Engineer: The target is a bacterial cyclophilin TM1367-like domain-containing protein, shown here: MPTTVIIKTGALIIPAELNDSLSAKKLRTLLPLELSMSRWGDEYYGDCGIDVELSQEAREVMEVGELAVWPAGKALCIFFGPTPVSSGIEPRAVSPVNPVGKLTGHYDVMKKLGSSVHVRIEISK

The starting design is an 88-residue minibinder: GLELFKKLFEAFKEAKDDDEFKEYLREKFKGVIEPEDMIEVIKNAEKDYKEAPEELKKQPKKLRKFFTFLKMFLGDLLAEIKERKKKQ

A model of the two together, with the target as the first chain:
Amino acid sequence: MPTTVIIKTGALIIPAELNDSLSAKKLRTLLPLELSMSRWGDEYYGDCGIDVELSQEAREVMEVGELAVWPAGKALCIFFGPTPVSSGIEPRAVSPVNPVGKLTGHYDVMKKLGSSVHVRIEISK
Amino acid sequence: GLELFKKLFEAFKEAKDDDEFKEYLREKFKGVIEPEDMIEVIKNAEKDYKEAPEELKKQPKKLRKFFTFLKMFLGDLLAEIKERKKKQ
Repeated sequence: MPTTVIIKTGALIIPAELNDSLSAKKLRTLLPLELSMSRWGDEYYGDCGIDVELSQEAREVMEVGELAVWPAGKALCIFFGPTPVSSGIEPRAVSPVNPVGKLTGHYDVMKKLGSSVHVRIEISK
Repeated sequence: GLELFKKLFEAFKEAKDDDEFKEYLREKFKGVIEPEDMIEVIKNAEKDYKEAPEELKKQPKKLRKFFTFLKMFLGDLLAEIKERKKKQ
């Protein structure tokens, strides 16, 4: 069964869905999770302490709204548009990341947020 | 390779703050850091970390900060280059 989560930052509540990958299952074991996230173009990333290896499904080119884990930084990543290494409008990681899910709500609001955010991520029904 | 990763990581650990490490990087590369070089450094460091001695793996907080710093530094480099090209 897919895992439904909510991402809270300030007054915003953004729904997301985790996939069934090993990395996503590992991330689920850390929930509820609070972390500070840094902005990198239209990506937020933050150290969540997750301990995973790079997966066979790892990619550099991501979809708008995708969540991923960056093993080297033990970081959760949220992509919502182009990043500094993007060649066009595509979200792009600096190196391969393990996809773990997608935002299912309105993520355009994330573009209006600042250079860092504090988020809380929790399982929802 | 592994030698560059170890050298950069040790300098990162010895720096008092981010600004000191930025200065180390500028001196080390003498103002010739291209974004492609930093991307290569990050990717090679990830590879070297996977094969690194257990001693390096016993400092997970510092190592995580090191990688996230490298990513931020790359973003700053790309922003600087973008601004220079707009003036031309």

How does it sit?

Analyst: All structures and binding outcomes here are computational predictions, not measured results. The binder docks through helices 3 and 5. Along helix 5, its F67, T68 and K71 cover an aromatic patch formed by target W40, Y45 and W70. At one end binder R64 pairs with target D47, and at the other binder L78 meets target loop residues P84 and V85. Helix 3 adds I42, K43 and E46.

Engineer: Binder F67 rests on target W70 and A72, while binder M72 grazes target W40 and Y45. What do F67Q and M72K do?

Analyst: The pair is expected to hurt badly, leaving no reliable pose. Lost aromatic packing may contribute, but this variant cannot separate the mutations.

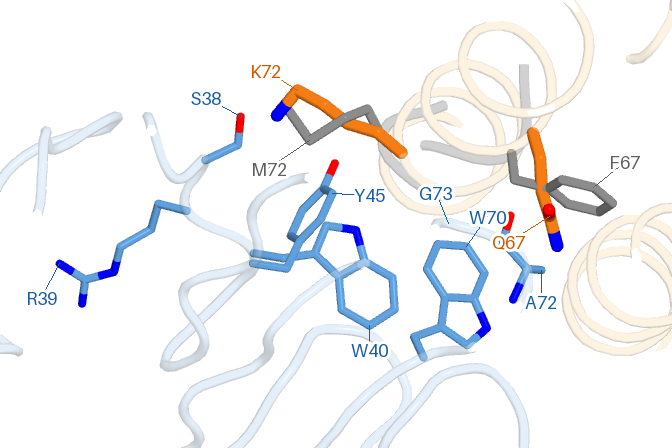
F67Q and M72K are laid onto the earlier pose near target W40, W70 and A72, with old side chains gray, new ones orange and target residues blue. Each close-up shows one of several predicted models, with close polar atoms joined by dashes; a bond that most other predictions lack is treated as absent in the text.

Engineer: What about L78R, where the leucine lies against target P84 and V85?

Analyst: It is far inferior by the score, and the binder's placement becomes uncertain. A charged side chain probably suits this nonpolar loop surface poorly.

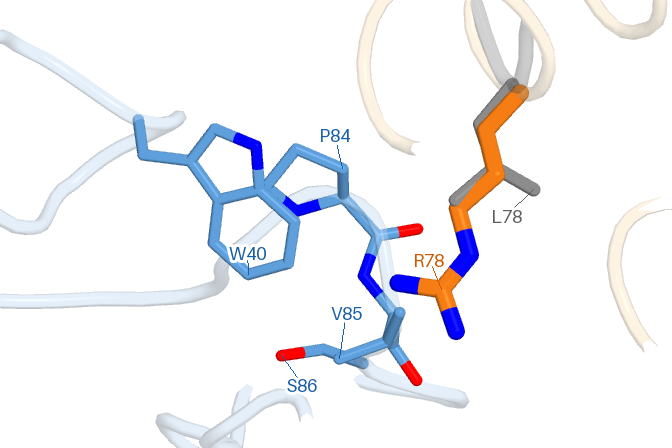
L78R is overlaid on the earlier pose beside target P84 and V85.

Engineer: Binder G75 only brushes target W40 and P84. And G75L?

Analyst: That is computed to be unfavorable. Leucine reaches target W40 and V94, but the binder shifts. Despite new hydrogen bonds elsewhere, its K43 loses a salt bridge to target E60 and its E46 a hydrogen bond to target W70. Glycine may let the helix sit close.

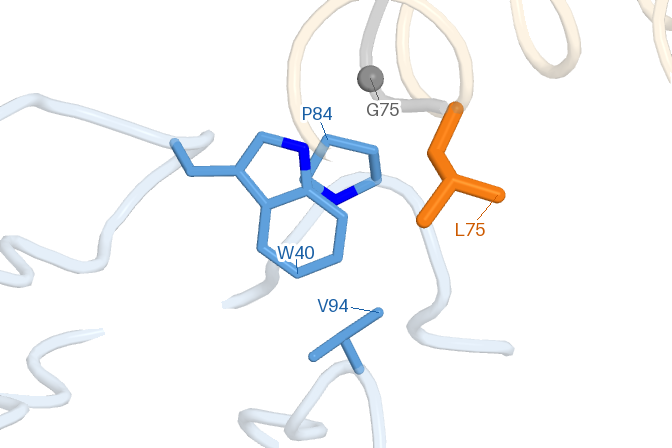
G75L is shown with target W40, P84 and V94.

Engineer: Binder T68 touches target Y45. How does T68M fare?

Analyst: It is superior by the score and becomes the current lead. Methionine keeps target Y45 and adds G46, D47, W70, G73 and A75. Its long, flexible, nonpolar side chain likely fills space that threonine cannot reach.

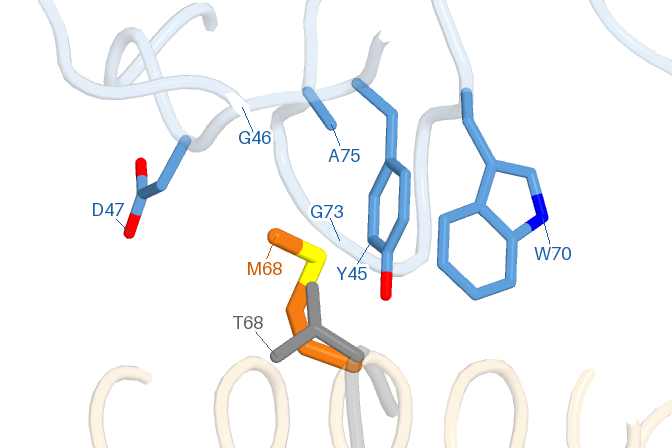
T68M is shown among target Y45, D47, W70 and G73.

Engineer: On that lead, binder G75 skims target W40 and P84, and binder L78 contacts that proline. What of G75I with L78F?

Analyst: They are computed to be strongly unfavorable, with no dependable pose. Crowding at binder position 75 would fit G75L, though the phenylalanine could also matter.

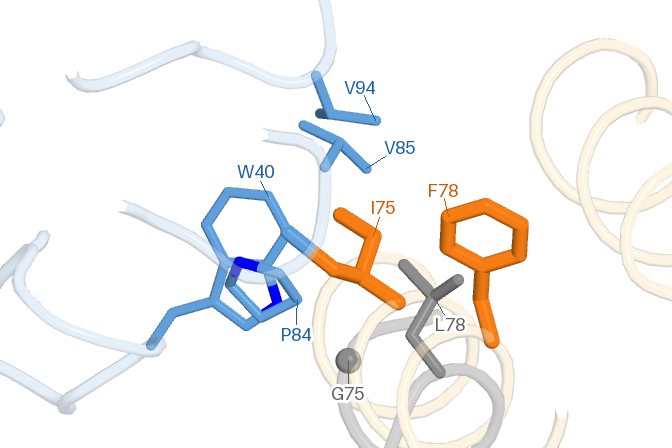
G75I and L78F appear with target W40, P84 and V85.

Engineer: Take R64Q, M68R and K71F. Binder R64 pairs with target D47, and binder M68 sits against target Y45 and W70. Binder K71 covers the aromatic patch, forms a salt bridge with target E43 and makes a backbone hydrogen bond to target W40.

Analyst: This variant is far inferior by the score and cannot be placed confidently. It removes two salt bridges and puts charge at a packed site, any of which might be costly.

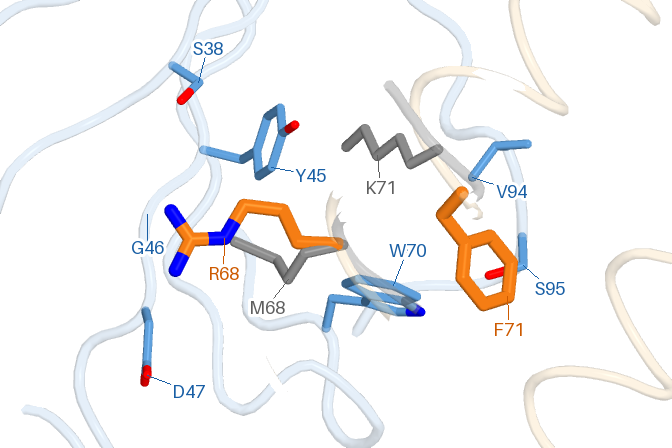
M68R and K71F appear with target Y45, D47 and W70.

Engineer: Suppose F67Y and K71W, changing the ring on target W70 and A72 and the lysine paired with target E43?

Analyst: The score is essentially unchanged, so the current lead stays. Binder Y67 keeps target A72, and binder W71 meets target W70, V94 and S95. The pose moves, breaking the salt bridge to target E60, while binder Y49 and M72 gain hydrogen bonds. Gains and losses may cancel.

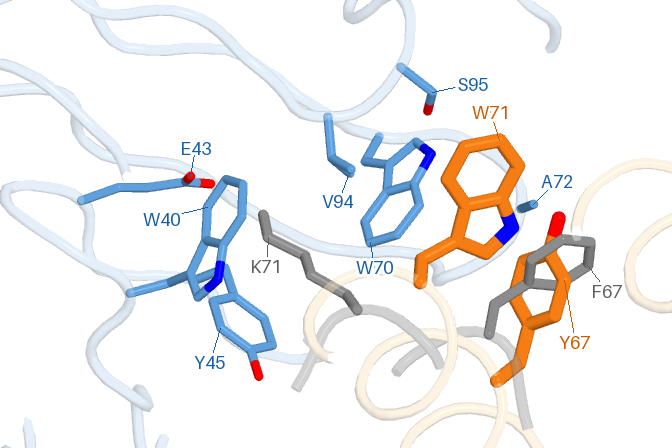
K71W and F67Y are drawn with target E43, W70, A72 and V94.

Engineer: Binder E46 hydrogen-bonds to target W70 and S95. What if E46F joins R64Y and K71Q, replacing the partners of target D47 and E43?

Analyst: Together they are expected to hurt greatly. No credible pose emerges, perhaps because so many polar contacts go at once.

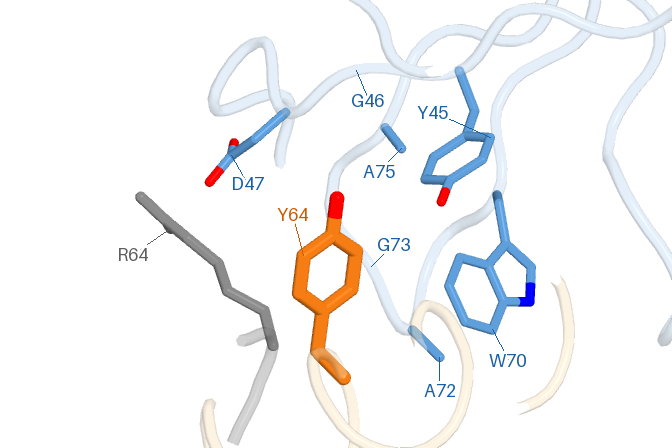
R64Y is drawn with target Y45, D47 and G73.

Engineer: And I42F, E46A and L78A? Binder I42 lightly touches target W70, V94 and S95, binder E46 makes those hydrogen bonds, and binder L78 meets target P84.

Analyst: The combination is computed to be highly unfavorable. Phenylalanine packs against target W70 and V94, and binder A78 still reaches target P84, but binder A46 makes only glancing contact. The added packing may not repay the lost hydrogen bonds.

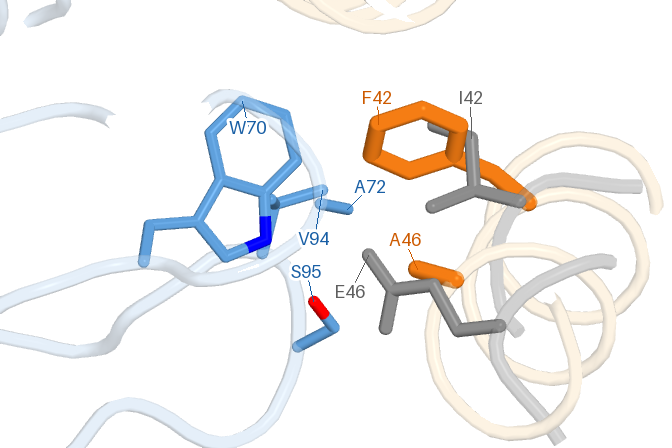
E46A and I42F are shown with target W70, V94 and S95.

Engineer: Consider K71Q, L78Y and K82N. Binder K71 holds the aromatic patch and target E43, while binder L78 rests on target P84 and binder K82 just reaches it.

Analyst: These are expected to help, and all three enter the current lead. Binder Q71 lies on target W70 and V94, binder Y78 meets target V85, and binder N82 has no lasting contact. The pose shifts and the salt bridges to target E43 and E60 go. Binder Y49 now hydrogen-bonds to the backbone of target A72, and the backbone of binder M72 to target W40. This reseating may explain the gain, but no single mutation can take credit.

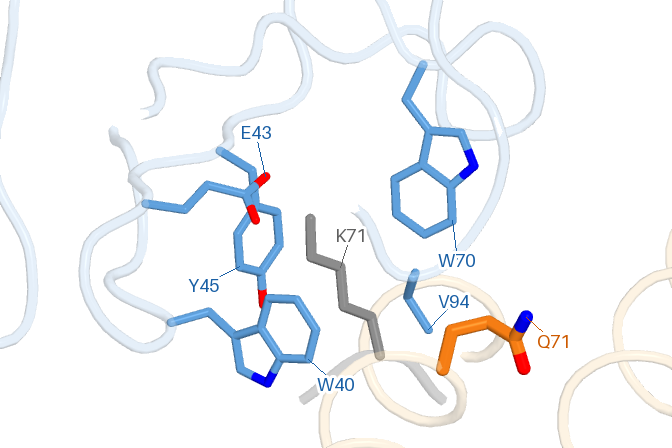
K71Q is shown with target E43, W70 and V94.

Engineer: Binder R64 still pairs with target D47, and binder Q71 touches target W70 and V94. How about R64W and Q71E?

Analyst: By the score they are much inferior, and docking is uncertain. Plausibly, losing the salt bridge and adding an acid near target E43 both carry a cost.

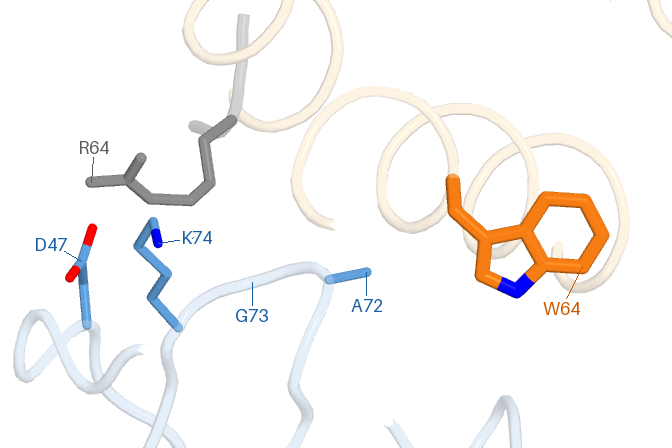
R64W is laid onto the earlier pose near target D47, G73 and K74.

Engineer: Binder G31 sits in a loop without steady target contact, and binder M72 lies on target W40, Y45 and W70. What do G31D and M72K give?

Analyst: A variant computed to be favorable, which becomes the current lead. Binder K72 keeps the packing and backbone hydrogen bond and adds a salt bridge to target E43, while binder D31 makes no steady contact. Lysine's hydrocarbon stem and charged tip likely suit aromatic rings beside an acid, although its effect is not isolated. Its earlier appearance came with F67Q, and with binder K71 already serving that acid.

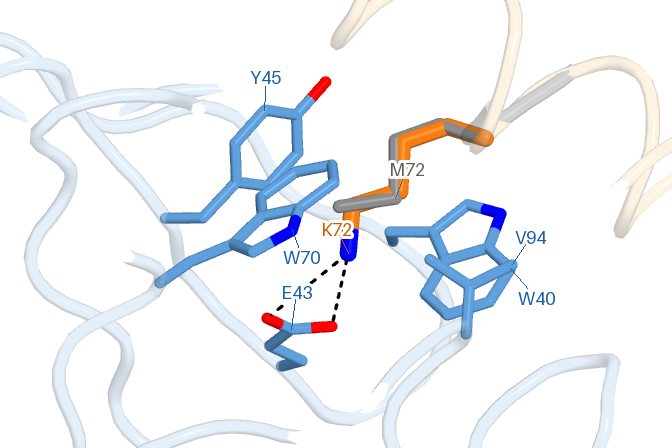
M72K appears with target W40, E43, Y45 and W70.

Engineer: What of Q71W and A79Y, where the glutamine contacts target W70 and V94 and the alanine target P84?

Analyst: They are expected to hurt. Tryptophan adds target Y45, and tyrosine meets target W40 and hydrogen-bonds to the backbone of target G41. But the binder moves, its I42 leaving target V94 and its Y49 losing the bond to target A72. The bulky rings may force a poorer fit.

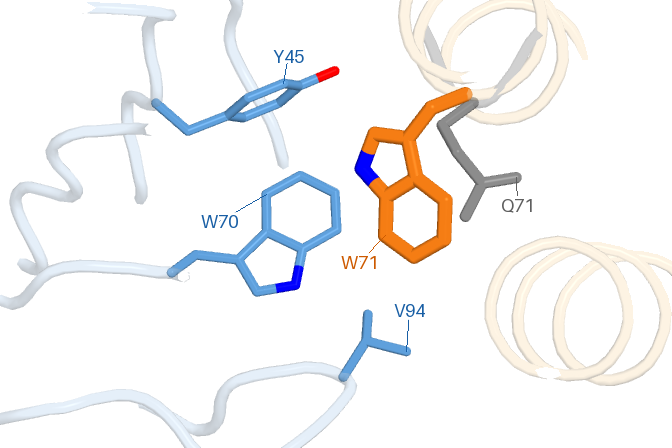
Q71W is shown with target Y45, W70 and V94, the old binder laid onto the new pose.

Engineer: Binder I42 leans on target V94, and binder F67 on target W70 and A72. And I42Q with F67V?

Analyst: That variant is far inferior by the score, with no trustworthy pose. Both mutations reduce nonpolar surface, which probably loosens the packing.

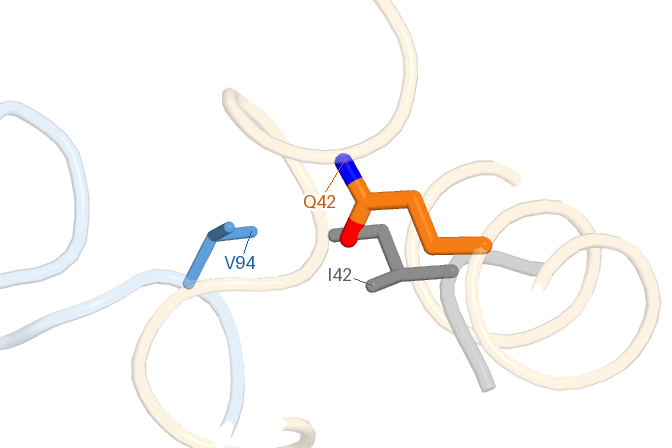
I42Q is overlaid on the earlier pose beside target V94.

Engineer: How about F67L and K72L, replacing that same ring and the lysine bridging to target E43?

Analyst: The pair is computed to be very unfavorable. Binder L67 loses target W70 and only grazes target A72. Binder L72 keeps the aromatic contacts and backbone bond and adds target V94, but has no salt bridge. Hydrophobicity alone seems insufficient.

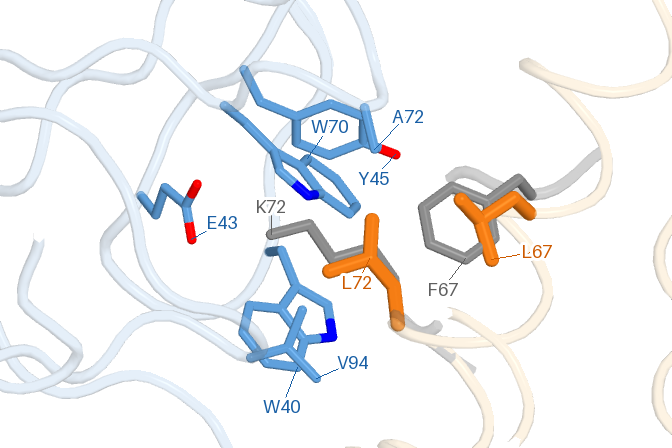
K72L and F67L are drawn with target W40, E43, W70 and A72.

Engineer: Binder E46 now hardly reaches target S95, while binder R64 engages target D47, G73 and K74. What do E46W and R64K do?

Analyst: They are expected to hurt severely, and no pose is reliable. Tryptophan may crowd the interface, or lysine may not match arginine's geometry, but the contacts do not settle it.

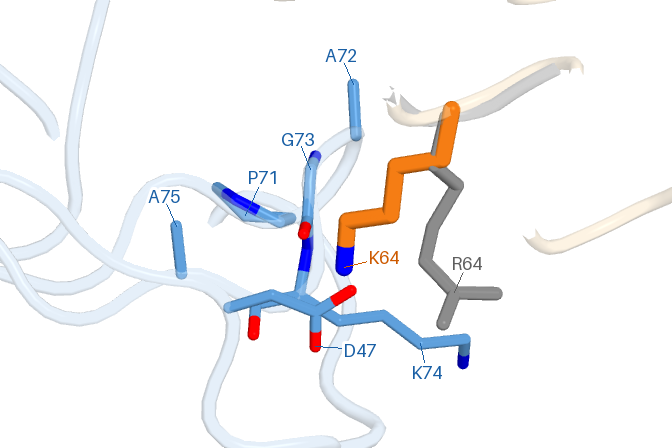
R64K is laid onto the earlier pose near target D47, G73 and K74.

Engineer: Binder M68 nestles against target Y45, W70 and G73, and binder Q71 against target W70 and V94. What about M68K and Q71H?

Analyst: By the score, they are greatly inferior, with placement unresolved. As with M68R, charge in a packed site is a suspect, though neither mutation appears alone.

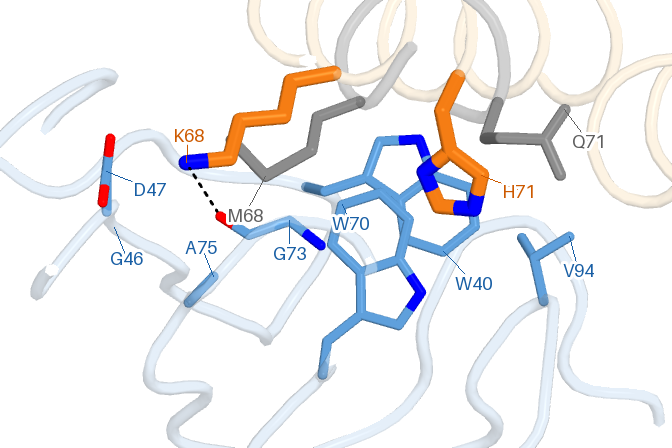
M68K and Q71H appear with target W70, G73 and V94.

Engineer: And I42L with K72D, at the contacts with target V94 and E43 respectively?

Analyst: This is computed to be strongly unfavorable, without a convincing pose. Aspartate would likely repel target E43 and is too short to cover the rings, though the leucine may contribute.

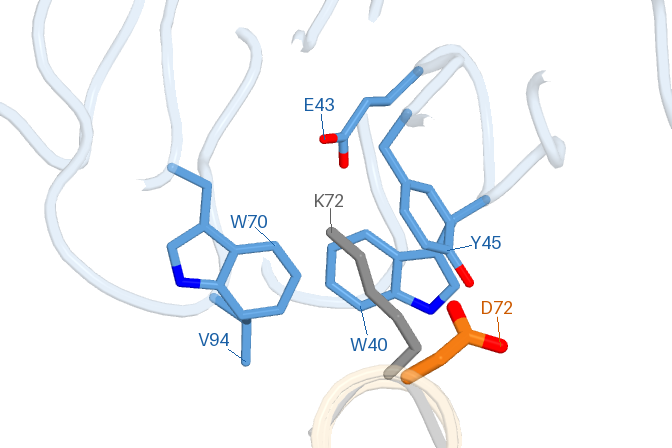
K72D is overlaid on the earlier pose near target W40, E43 and Y45.

Engineer: Take M68Y, D76L and Y78M. The methionine touches target Y45, W70 and G73, the aspartate hydrogen-bonds to target W40, and the tyrosine covers target V85.

Analyst: They are expected to hurt a great deal, and the binder has no clear placement. An oversized ring, a lost hydrogen bond or reduced loop packing could each be responsible.

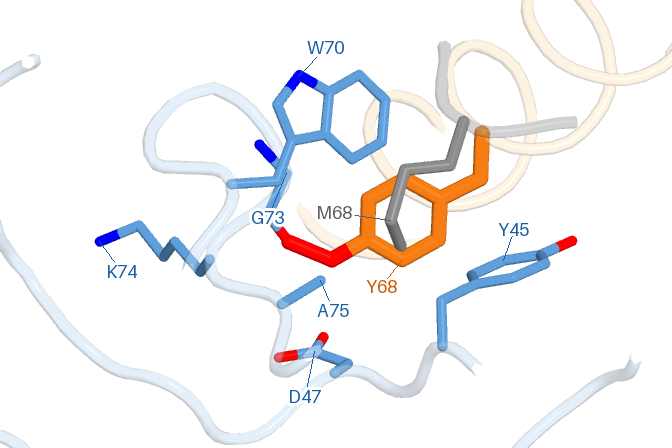
M68Y is shown among target Y45, W70 and G73.

Engineer: Which design is best overall?

Analyst: The current lead, carrying G31D, T68M, K71Q, M72K, L78Y and K82N. It is far superior to the start by the score, with a confidently predicted interface. Its sequence is: GLELFKKLFEAFKEAKDDDEFKEYLREKFKDVIEPEDMIEVIKNAEKDYKEAPEELKKQPKKLRKFFMFLQKFLGDLYAEINERKKKQ

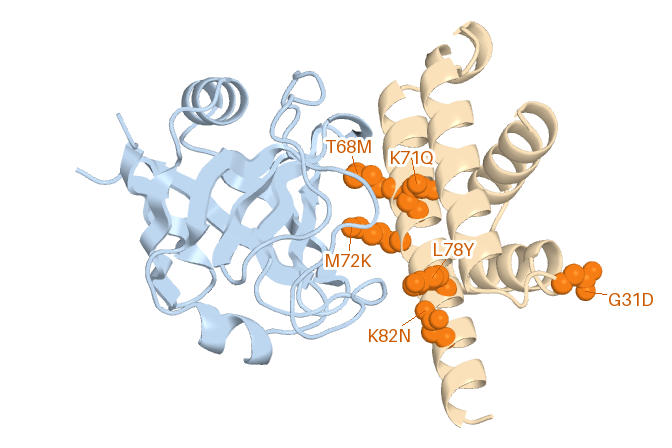
The whole final complex is shown with the target pale blue, the binder pale orange and side chains that differ from the start as orange spheres.

Engineer: What does this target want from a binder?

Analyst: The predictions favor a helix covering target W40, Y45 and W70, with an aromatic ring at binder position 67, a flexible nonpolar methionine at 68, and a lysine that packs while reaching target E43. In the best design that lysine is at 72, beside glutamine at 71. Only the methionine's benefit is shown in isolation.

Around that core, they favor binder R64 pairing with target D47, and binder Y49 and D76 hydrogen-bonding to target A72 and W40. Uncharged binder I42, Y78 and A79 cover target V94, V85 and P84 respectively. They disfavor bulk at binder position 75 and arginine at 78. Judging from combined mutations, they also disfavor charge at 68, acids at 71 or 72, and giving up the ring at 67 or the arginine at 64.